The starting design was a 66-residue helical minibinder that lay with its first two helices against the target, a PadR family transcriptional regulator from Cyanophyceae.

Target sequence: MFNETASSVNKVEHSSHFASPEEVTTTRKDEKKLKAHQEQVSHRQFAKKDASYEDITISKLEEEILNLLAGKELYGLQIIEAFAESSSGKRTIGVGSLYPTLNRLEEKGLVNSWMKDRPADERGGARRKYFRITQLGLMVMTEAEKFRRKLYEWRPAT

Starting binder: QKSRERIERMFEEEAKYLRTREEAEEFRDAMNQFAFEITDDEDEREKNKELIERLFQRALKRLDSQ

A model of the two together, with the target as the first chain:
Amino acid sequence: MFNETASSVNKVEHSSHFASPEEVTTTRKDEKKLKAHQEQVSHRQFAKKDASYEDITISKLEEEILNLLAGKELYGLQIIEAFAESSSGKRTIGVGSLYPTLNRLEEKGLVNSWMKDRPADERGGARRKYFRITQLGLMVMTEAEKFRRKLYEWRPAT
Amino acid sequence: QKSRERIERMFEEEAKYLRTREEAEEFRDAMNQFAFEITDDEDEREKNKELIERLFQRALKRLDSQ
């Protein structure tokens, strides 16, 4: 997936990613998702893909789901239950929020899904779609945690 | 029956926030995934899928009238 490469860096002032806000039409609307810019690169070396996970933005809900999935395999109803139980009922994730968020996480490569039988039931037939965090997902989650920590520690210049 | 009532309640509560056909389609797909998870009975799954499609068509009608 990572074939565009990074001639953007030098021209984009910021790019480690460089990306560039102008990555096109988008704006902070990361929803434009994937930049289509970064075509290659004739003599440029590839430092490109190394920064890809730092450019992946995730919502608060996405980050929370990744944290929940760390070390676990869960299907959607279990995720709903976990949010409700961990918040004493104050955080009830809607179906219309959860499943699209899981799909976006999978599209970003941050989780994988597969069909799996529930062990407590009977023989077969009780398959559910389970989700598990990927290595990329763990890296992105860690970067989001670092960012929150930086915000907590930030102070205005005098 | 419990799954039917749960599906109707959740659909009704969440559908009022839908603003576009794309959002409604995404929500229908989400509801179908949820409905698949709350029962192991294939007949119930099929009935729930039919119910969700009916609720979805109603939601589309409301959007078109806005």
């Amino acid at each position: 997936m990572f074939n565009e490469t990074a001639s953007s860096v030098n021209k984009v002032e910021h790019s480690s990613h460089f990306a560039s806000p102008e990555e096109v039409t988008t704006t902070r609307k990361d929803e434009k998702k994937l930049k289509a810019h970064q075509e290659q690169v004739s003599h440029r070396q590839f430092a490109k893909k190394d920064a890809s996970y730092e450019d992946i933005t995730i919502s608060k809900l996405e980050e929370e789901i990744l944290n929940l999935l760390a070390g676990k395999e869960l299907y959607g109803l279990q995720i709903i239950e976990a949010f409700a139980e961990s918040s004493s009922g104050k955080r009830t994730i809607g179906v219309g929020s959860l499943y699209p968020t899981l799909n976006r996480l999978e599209e970003k490569g941050l989780v994988n899904s597969w069909m799996k039988d529930r062990p407590a039931d009977e023989r077969g037939g009780a398959r559910r779609k389970y989700f598990r965090i990927t290595q990329l997902g763990l890296m992105v989650m860690t970067e989001a945690e670092k960012f929150r920590r930086k915000l907590y520690e930030w102070r205005p210049a005098t | 029956q419990k799954s039917r009532e749960r599906i109707e309640r959740m659909f009704e509560e969440e559908a009022k926030y839908l603003r576009t056909r794309e959002e409604a389609e995404e929500f229908r797909d989400a509801m179908n995934q949820f409905a698949f998870e709350i029962t192991d009975d294939e007949d119930e799954r099929e009935k729930n899928k039919e119910l969700i499609e009916r609720l979805f068509q109603r939601a589309l009608k409301r959007l078109d009238s806005q």

All structures were computer models, and binding effects were predicted from them, not measured.

From binder helix 1, Met10 rested on target Val95, and Glu14 hydrogen-bonded to the backbone of target Val95 and Gly96. Helix 2 set Phe27 against target Gly96 and Phe34 among target Ile80, Val95 and Tyr99. Further along, Glu37 hydrogen-bonded to the target's Tyr99 and Leu77 backbone, and loop residue Asp40 formed a salt bridge with target Arg128. Every swap below was in the binder.

Once Phe27Ser+Asp40Glu was made, the binder was predicted to grip far more loosely than the starting design, the first incumbent. The variant could not be placed reliably. Since Asp40Glu was tolerated in other variants, losing the aromatic ring over target Gly96 was the likelier cause.

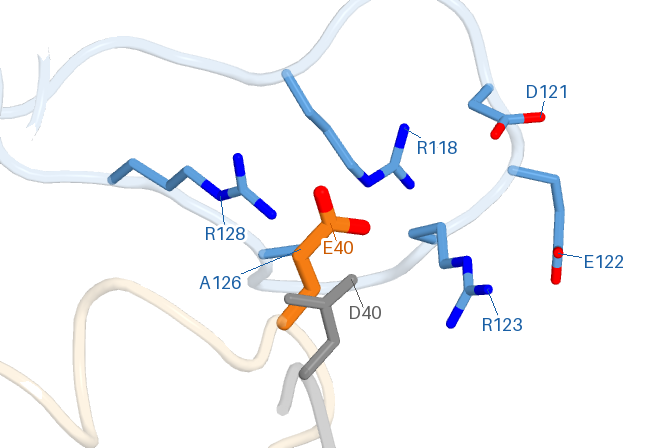
Asp40Glu near target Arg118, Ala126 and Arg128, with the old side chain gray, the new one orange and target residues blue. Each close-up shows one of several predicted models, with close polar atoms joined by dashes; the discussion ignores those that don't recur across predictions.

In terms of predicted binding, Phe34Leu+Arg45Pro was a step backward. Leucine reached target Leu77 instead of Ile80, and the binder's Met10 contact and Asp40 salt bridge disappeared. The smaller side chain may have filled the hydrophobic patch less well, or proline may have distorted helix 3.

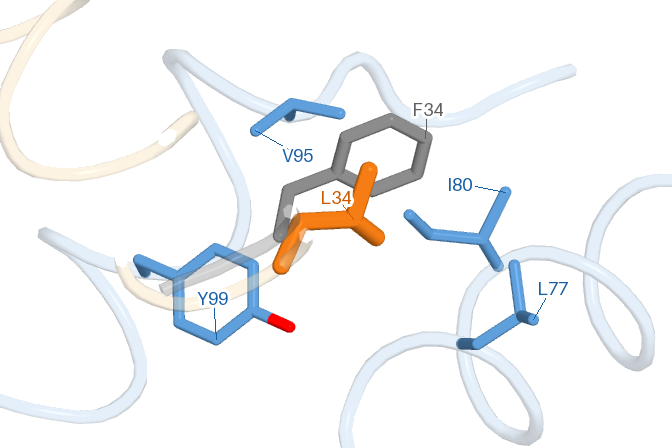
Phe34Leu among target Leu77, Ile80, Val95 and Tyr99.

As a result of Arg6Leu+Phe27Asn+Ala30Ser+Thr39Ser, computed affinity fell sharply. Leu6 settled on target Leu77 and the Ser39 backbone bonded to target Arg118, but Asn27 only grazed target Gly96, and Ser30 lost target Tyr99. Removal of Phe27 was again a plausible cause, though not isolated.

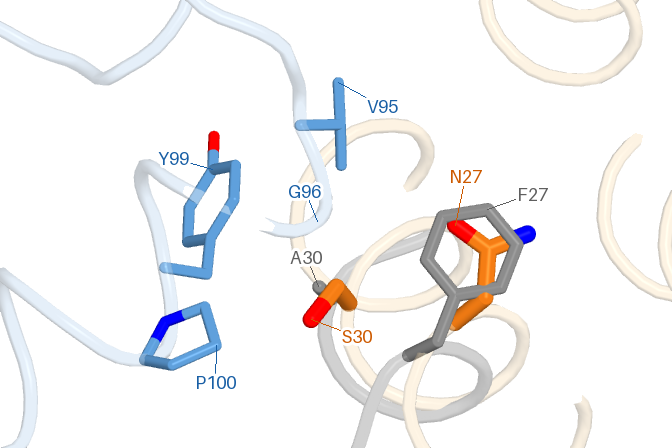
Ala30Ser+Phe27Asn facing target Val95, Gly96 and Tyr99.

Taken as a pair, Glu14Leu+Phe34Tyr appeared to disfavor modelled binding strongly. No dependable complex emerged. Leucine's side chain cannot accept hydrogen bonds, so the anchor to the target's Val95 and Gly96 backbone was presumably lost, although tyrosine may also have contributed.

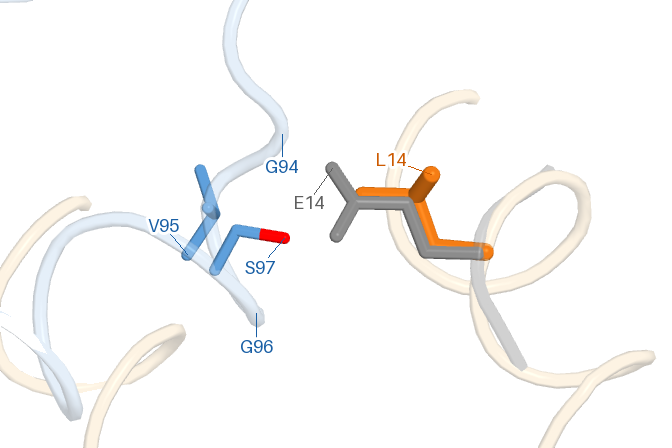
Glu14Leu laid onto the incumbent's pose, beside target Gly94, Val95 and Gly96.

With Glu26Gln+Glu37Lys, predicted binding suffered severely, and the binder's placement became uncertain. Lysine probably mismatched a site where glutamate had accepted hydrogen bonds, close to the target's positively charged Arg128 and Lys129.

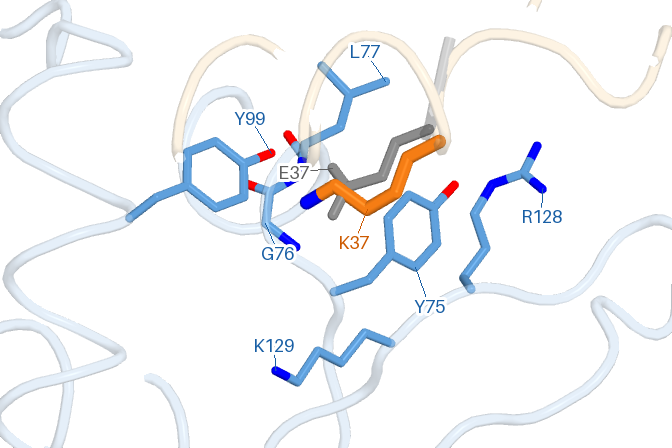
Glu37Lys laid onto the incumbent's pose, near target Leu77, Tyr99, Arg128 and Lys129.

Once Ala30Ser+Glu37Asp was made, the binder was expected to grip more tightly, and this variant became the incumbent. Ser30 kept alanine's contacts. Asp37 retained glutamate's hydrogen bonds, added one to the target's Gly76 backbone and nestled against its Leu77, while binder Arg45 bonded to the target's Arg127 backbone. The shorter acid plausibly fitted this site better, though neither swap was tested alone.

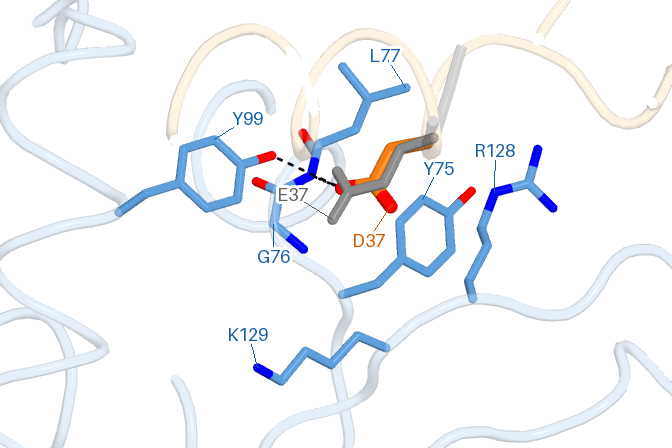
Glu37Asp beside target Tyr75, Gly76, Leu77 and Tyr99.

For predicted binding, Gln33Glu+Phe36Gly+Ile38Val+Asp40Glu was neither a gain nor a loss, and it was not kept. Glu33 and Val38 preserved the packing on target Tyr99 and Leu77. Position 36 gave up target Met115 and position 40 its salt bridges, suggesting that these contacts were dispensable.

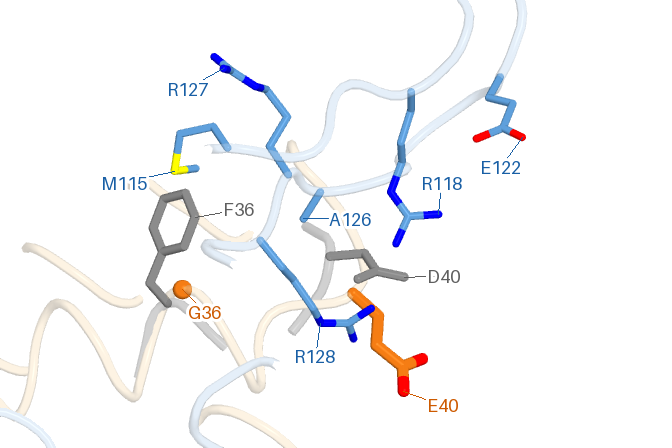
Asp40Glu+Phe36Gly near target Met115, Arg118 and Arg128.

After Asp40Glu+Glu42Asp, computed affinity held, and the incumbent stayed. Glu40 paired with target Arg118 and Arg128 as aspartate had, while neither acid at position 42 made lasting contact. Side-chain length apparently mattered little here.

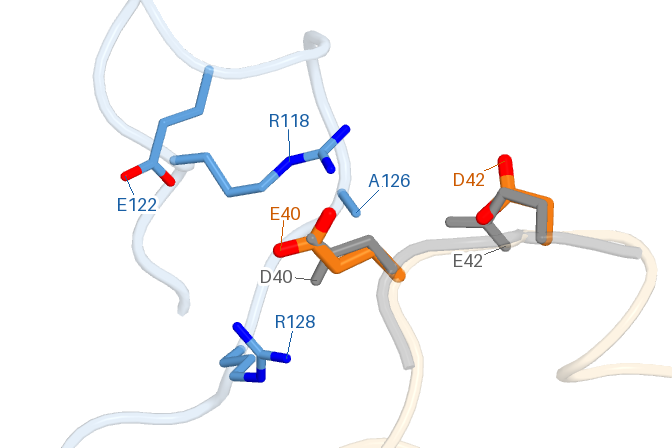
Asp40Glu+Glu42Asp with target Arg118, Ala126 and Arg128.

Taken together, Arg4Tyr+Met10Arg+Phe36Asp+Lys49Tyr appeared to favor modelled binding, and all four swaps passed into the new incumbent. Arg10 still lay against target Val95 and added a hydrogen bond to the target's Ile93 backbone. Asp36 left target Met115 and brushed Arg127 and Arg128, whose charge may have suited it. Positions 4 and 49 stayed off the interface. No single swap could be credited.

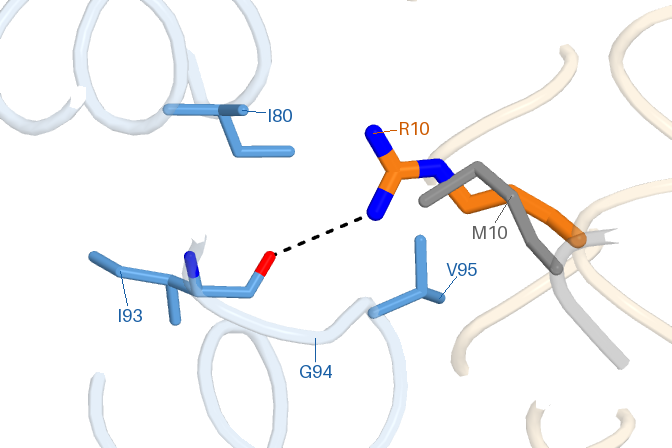
Met10Arg beside target Ile93, Gly94 and Val95.

With Glu26Gly+Ile38Val+Asp40Glu+Ile52Val, predicted binding was essentially unaffected, and the incumbent remained. Gly26 lost target Pro100, Val38 kept target Leu77, and Val52 lay outside the interface. Glu40 exchanged the salt bridge to target Arg128 for a bond from its own backbone to target Arg118. Neither lost contact seemed essential.

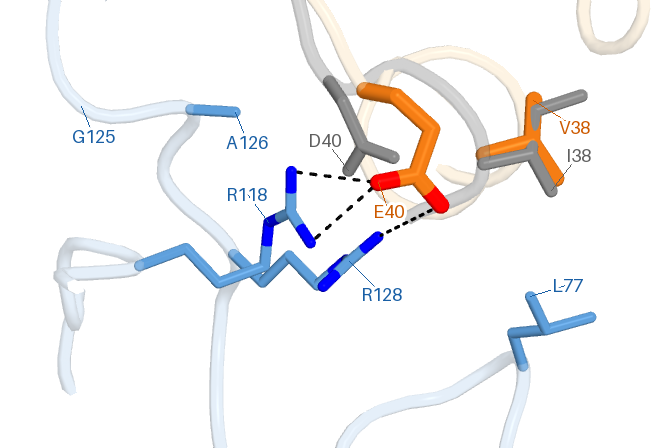
Asp40Glu+Ile38Val near target Leu77, Arg118 and Arg128.

Once Gln33Leu+Phe34Ile+Asp36Asn+Asp37Lys was made, the predicted grip was far looser than the incumbent's. There was no trustworthy structure to inspect. Lysine at position 37 probably dismantled the acid's hydrogen bonds, perhaps compounded by loss of the Phe34 ring.

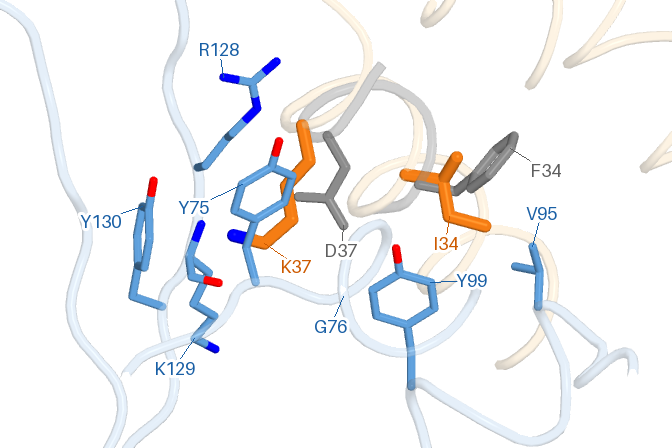
Asp37Lys+Phe34Ile laid onto the incumbent's pose, near target Gly76, Val95 and Tyr99.

In terms of computed binding, Arg10Gly+Glu26Leu+Gln33Met+Glu42Asp was level with the incumbent, which was retained. Leu26 and Met33 maintained contact with target Pro100 and Tyr99. Gly10 lost target Ile93 and Val95, while Asp42 gained a salt bridge to target Arg118. Either Arg10 contributed little or the other swaps compensated.

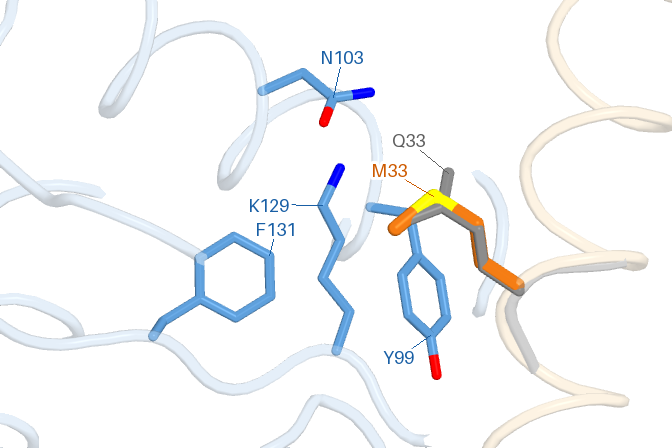
Gln33Met near target Tyr99, Asn103 and Lys129.

Following Asp40Arg+Glu42Arg, predicted affinity held, leaving the incumbent in place. Both arginines only skimmed the target. The salt bridge to target Arg128 vanished, but binder Asp41 formed one with target Arg123, which may have offset the loss.

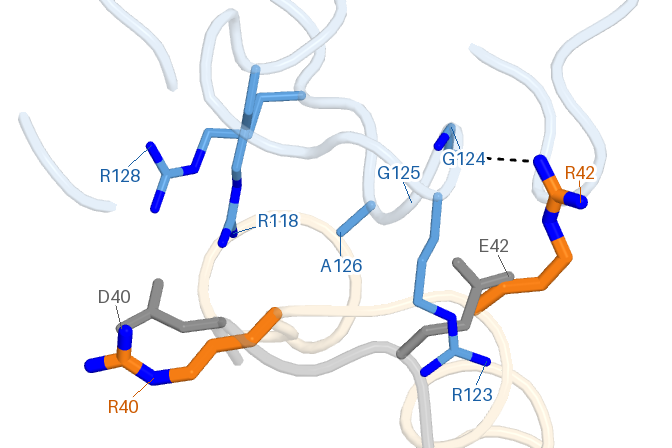
Asp40Arg+Glu42Arg near target Arg118, Arg123 and Arg128.

As a pair, Phe27Ala+Phe34Tyr appeared to disfavor modelled binding. Ala27 no longer reached target Val95 or Gly96, and binder Arg10 lost its hydrogen bond. Tyr34 kept phenylalanine's partners, so the missing ring at position 27 was a natural suspect, though the added hydroxyl could also have been costly.

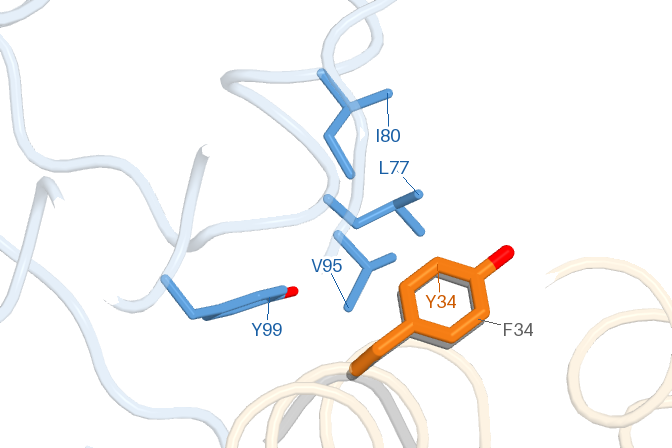
Phe34Tyr among target Leu77, Ile80, Val95 and Tyr99.

With Phe34Ile+Asp36Met, predicted binding suffered greatly. Ile34 touched target Leu77 instead of Ile80, the binder shifted, and its Arg10 lost the bond to target Ile93. Met36 gained packing on target Met115, Arg127 and Arg128. The compact, branched isoleucine may have been a poor substitute for a broad ring.

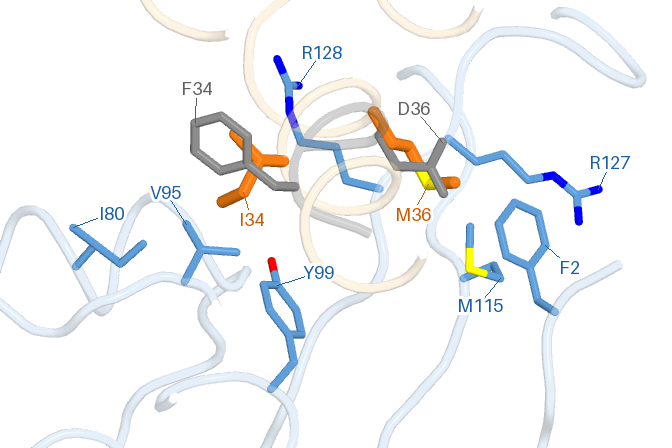
Phe34Ile+Asp36Met with target Ile80, Val95, Tyr99, Met115 and Arg128.

Once Arg10Asn+Gln33His+Phe34Tyr+Asp36Asn was made, the binder was expected to grip more loosely than the incumbent. His33 stayed on target Tyr99, but Tyr34 lost it, and Asn10 scarcely reached target Val95. The binder shifted, and its Phe27 left Val95. New hydrogen bonds from Asn36 to target Arg118 and Arg127 apparently could not make up for the disturbed central packing.

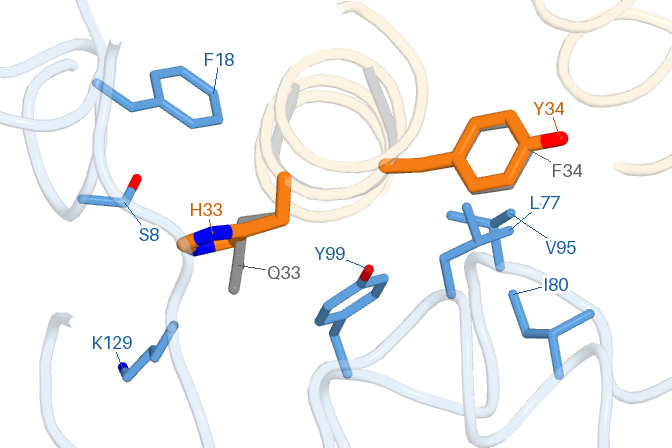
Phe34Tyr+Gln33His near target Ile80, Val95 and Tyr99, with the incumbent laid onto the new pose.

The best design overall therefore combined Ala30Ser+Glu37Asp with Arg4Tyr+Met10Arg+Phe36Asp+Lys49Tyr. It was predicted to bind far better than the start, through a confidently modelled interface.

Final binder: QKSYERIERRFEEEAKYLRTREEAEEFRDSMNQFADDITDDEDEREKNYELIERLFQRALKRLDSQ

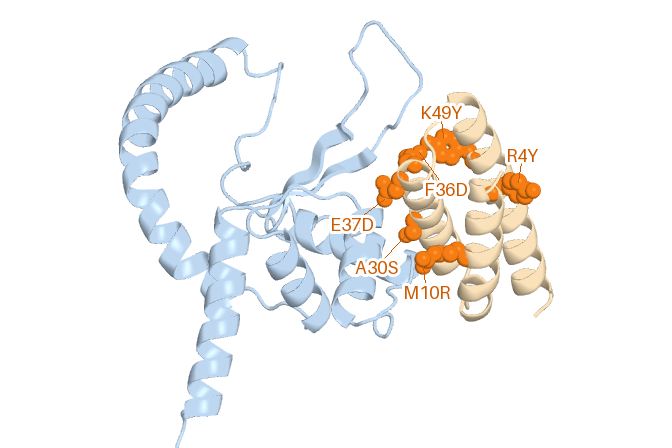
The final complex, with the target pale blue, the binder pale orange and side chains that differ from the start as orange spheres.

The predictions favored a binder with a hydrophobic center flanked by two acidic anchors. Phe27 and Phe34, supported by Met31 and a small residue at position 30, covered target Ile80, Val95, Gly96 and Tyr99. On one side, Glu14 bonded to the target's Val95 and Gly96 backbone. On the other, the short acid Asp37 bonded to its Gly76 and Leu77 backbone and to Tyr99. Arg10 offered both packing and a hydrogen bond but seemed replaceable, and binder positions 26, 33, 36, 38, 40 and 42 tolerated change. Although swaps were always tested in combination, the predictions consistently argued against replacing either phenylalanine, even with tyrosine at position 34, and against lysine at position 37. More limited evidence argued against a nonpolar residue at position 14. Extra contacts with the target's arginine-rich loop did not rescue variants that disturbed the center.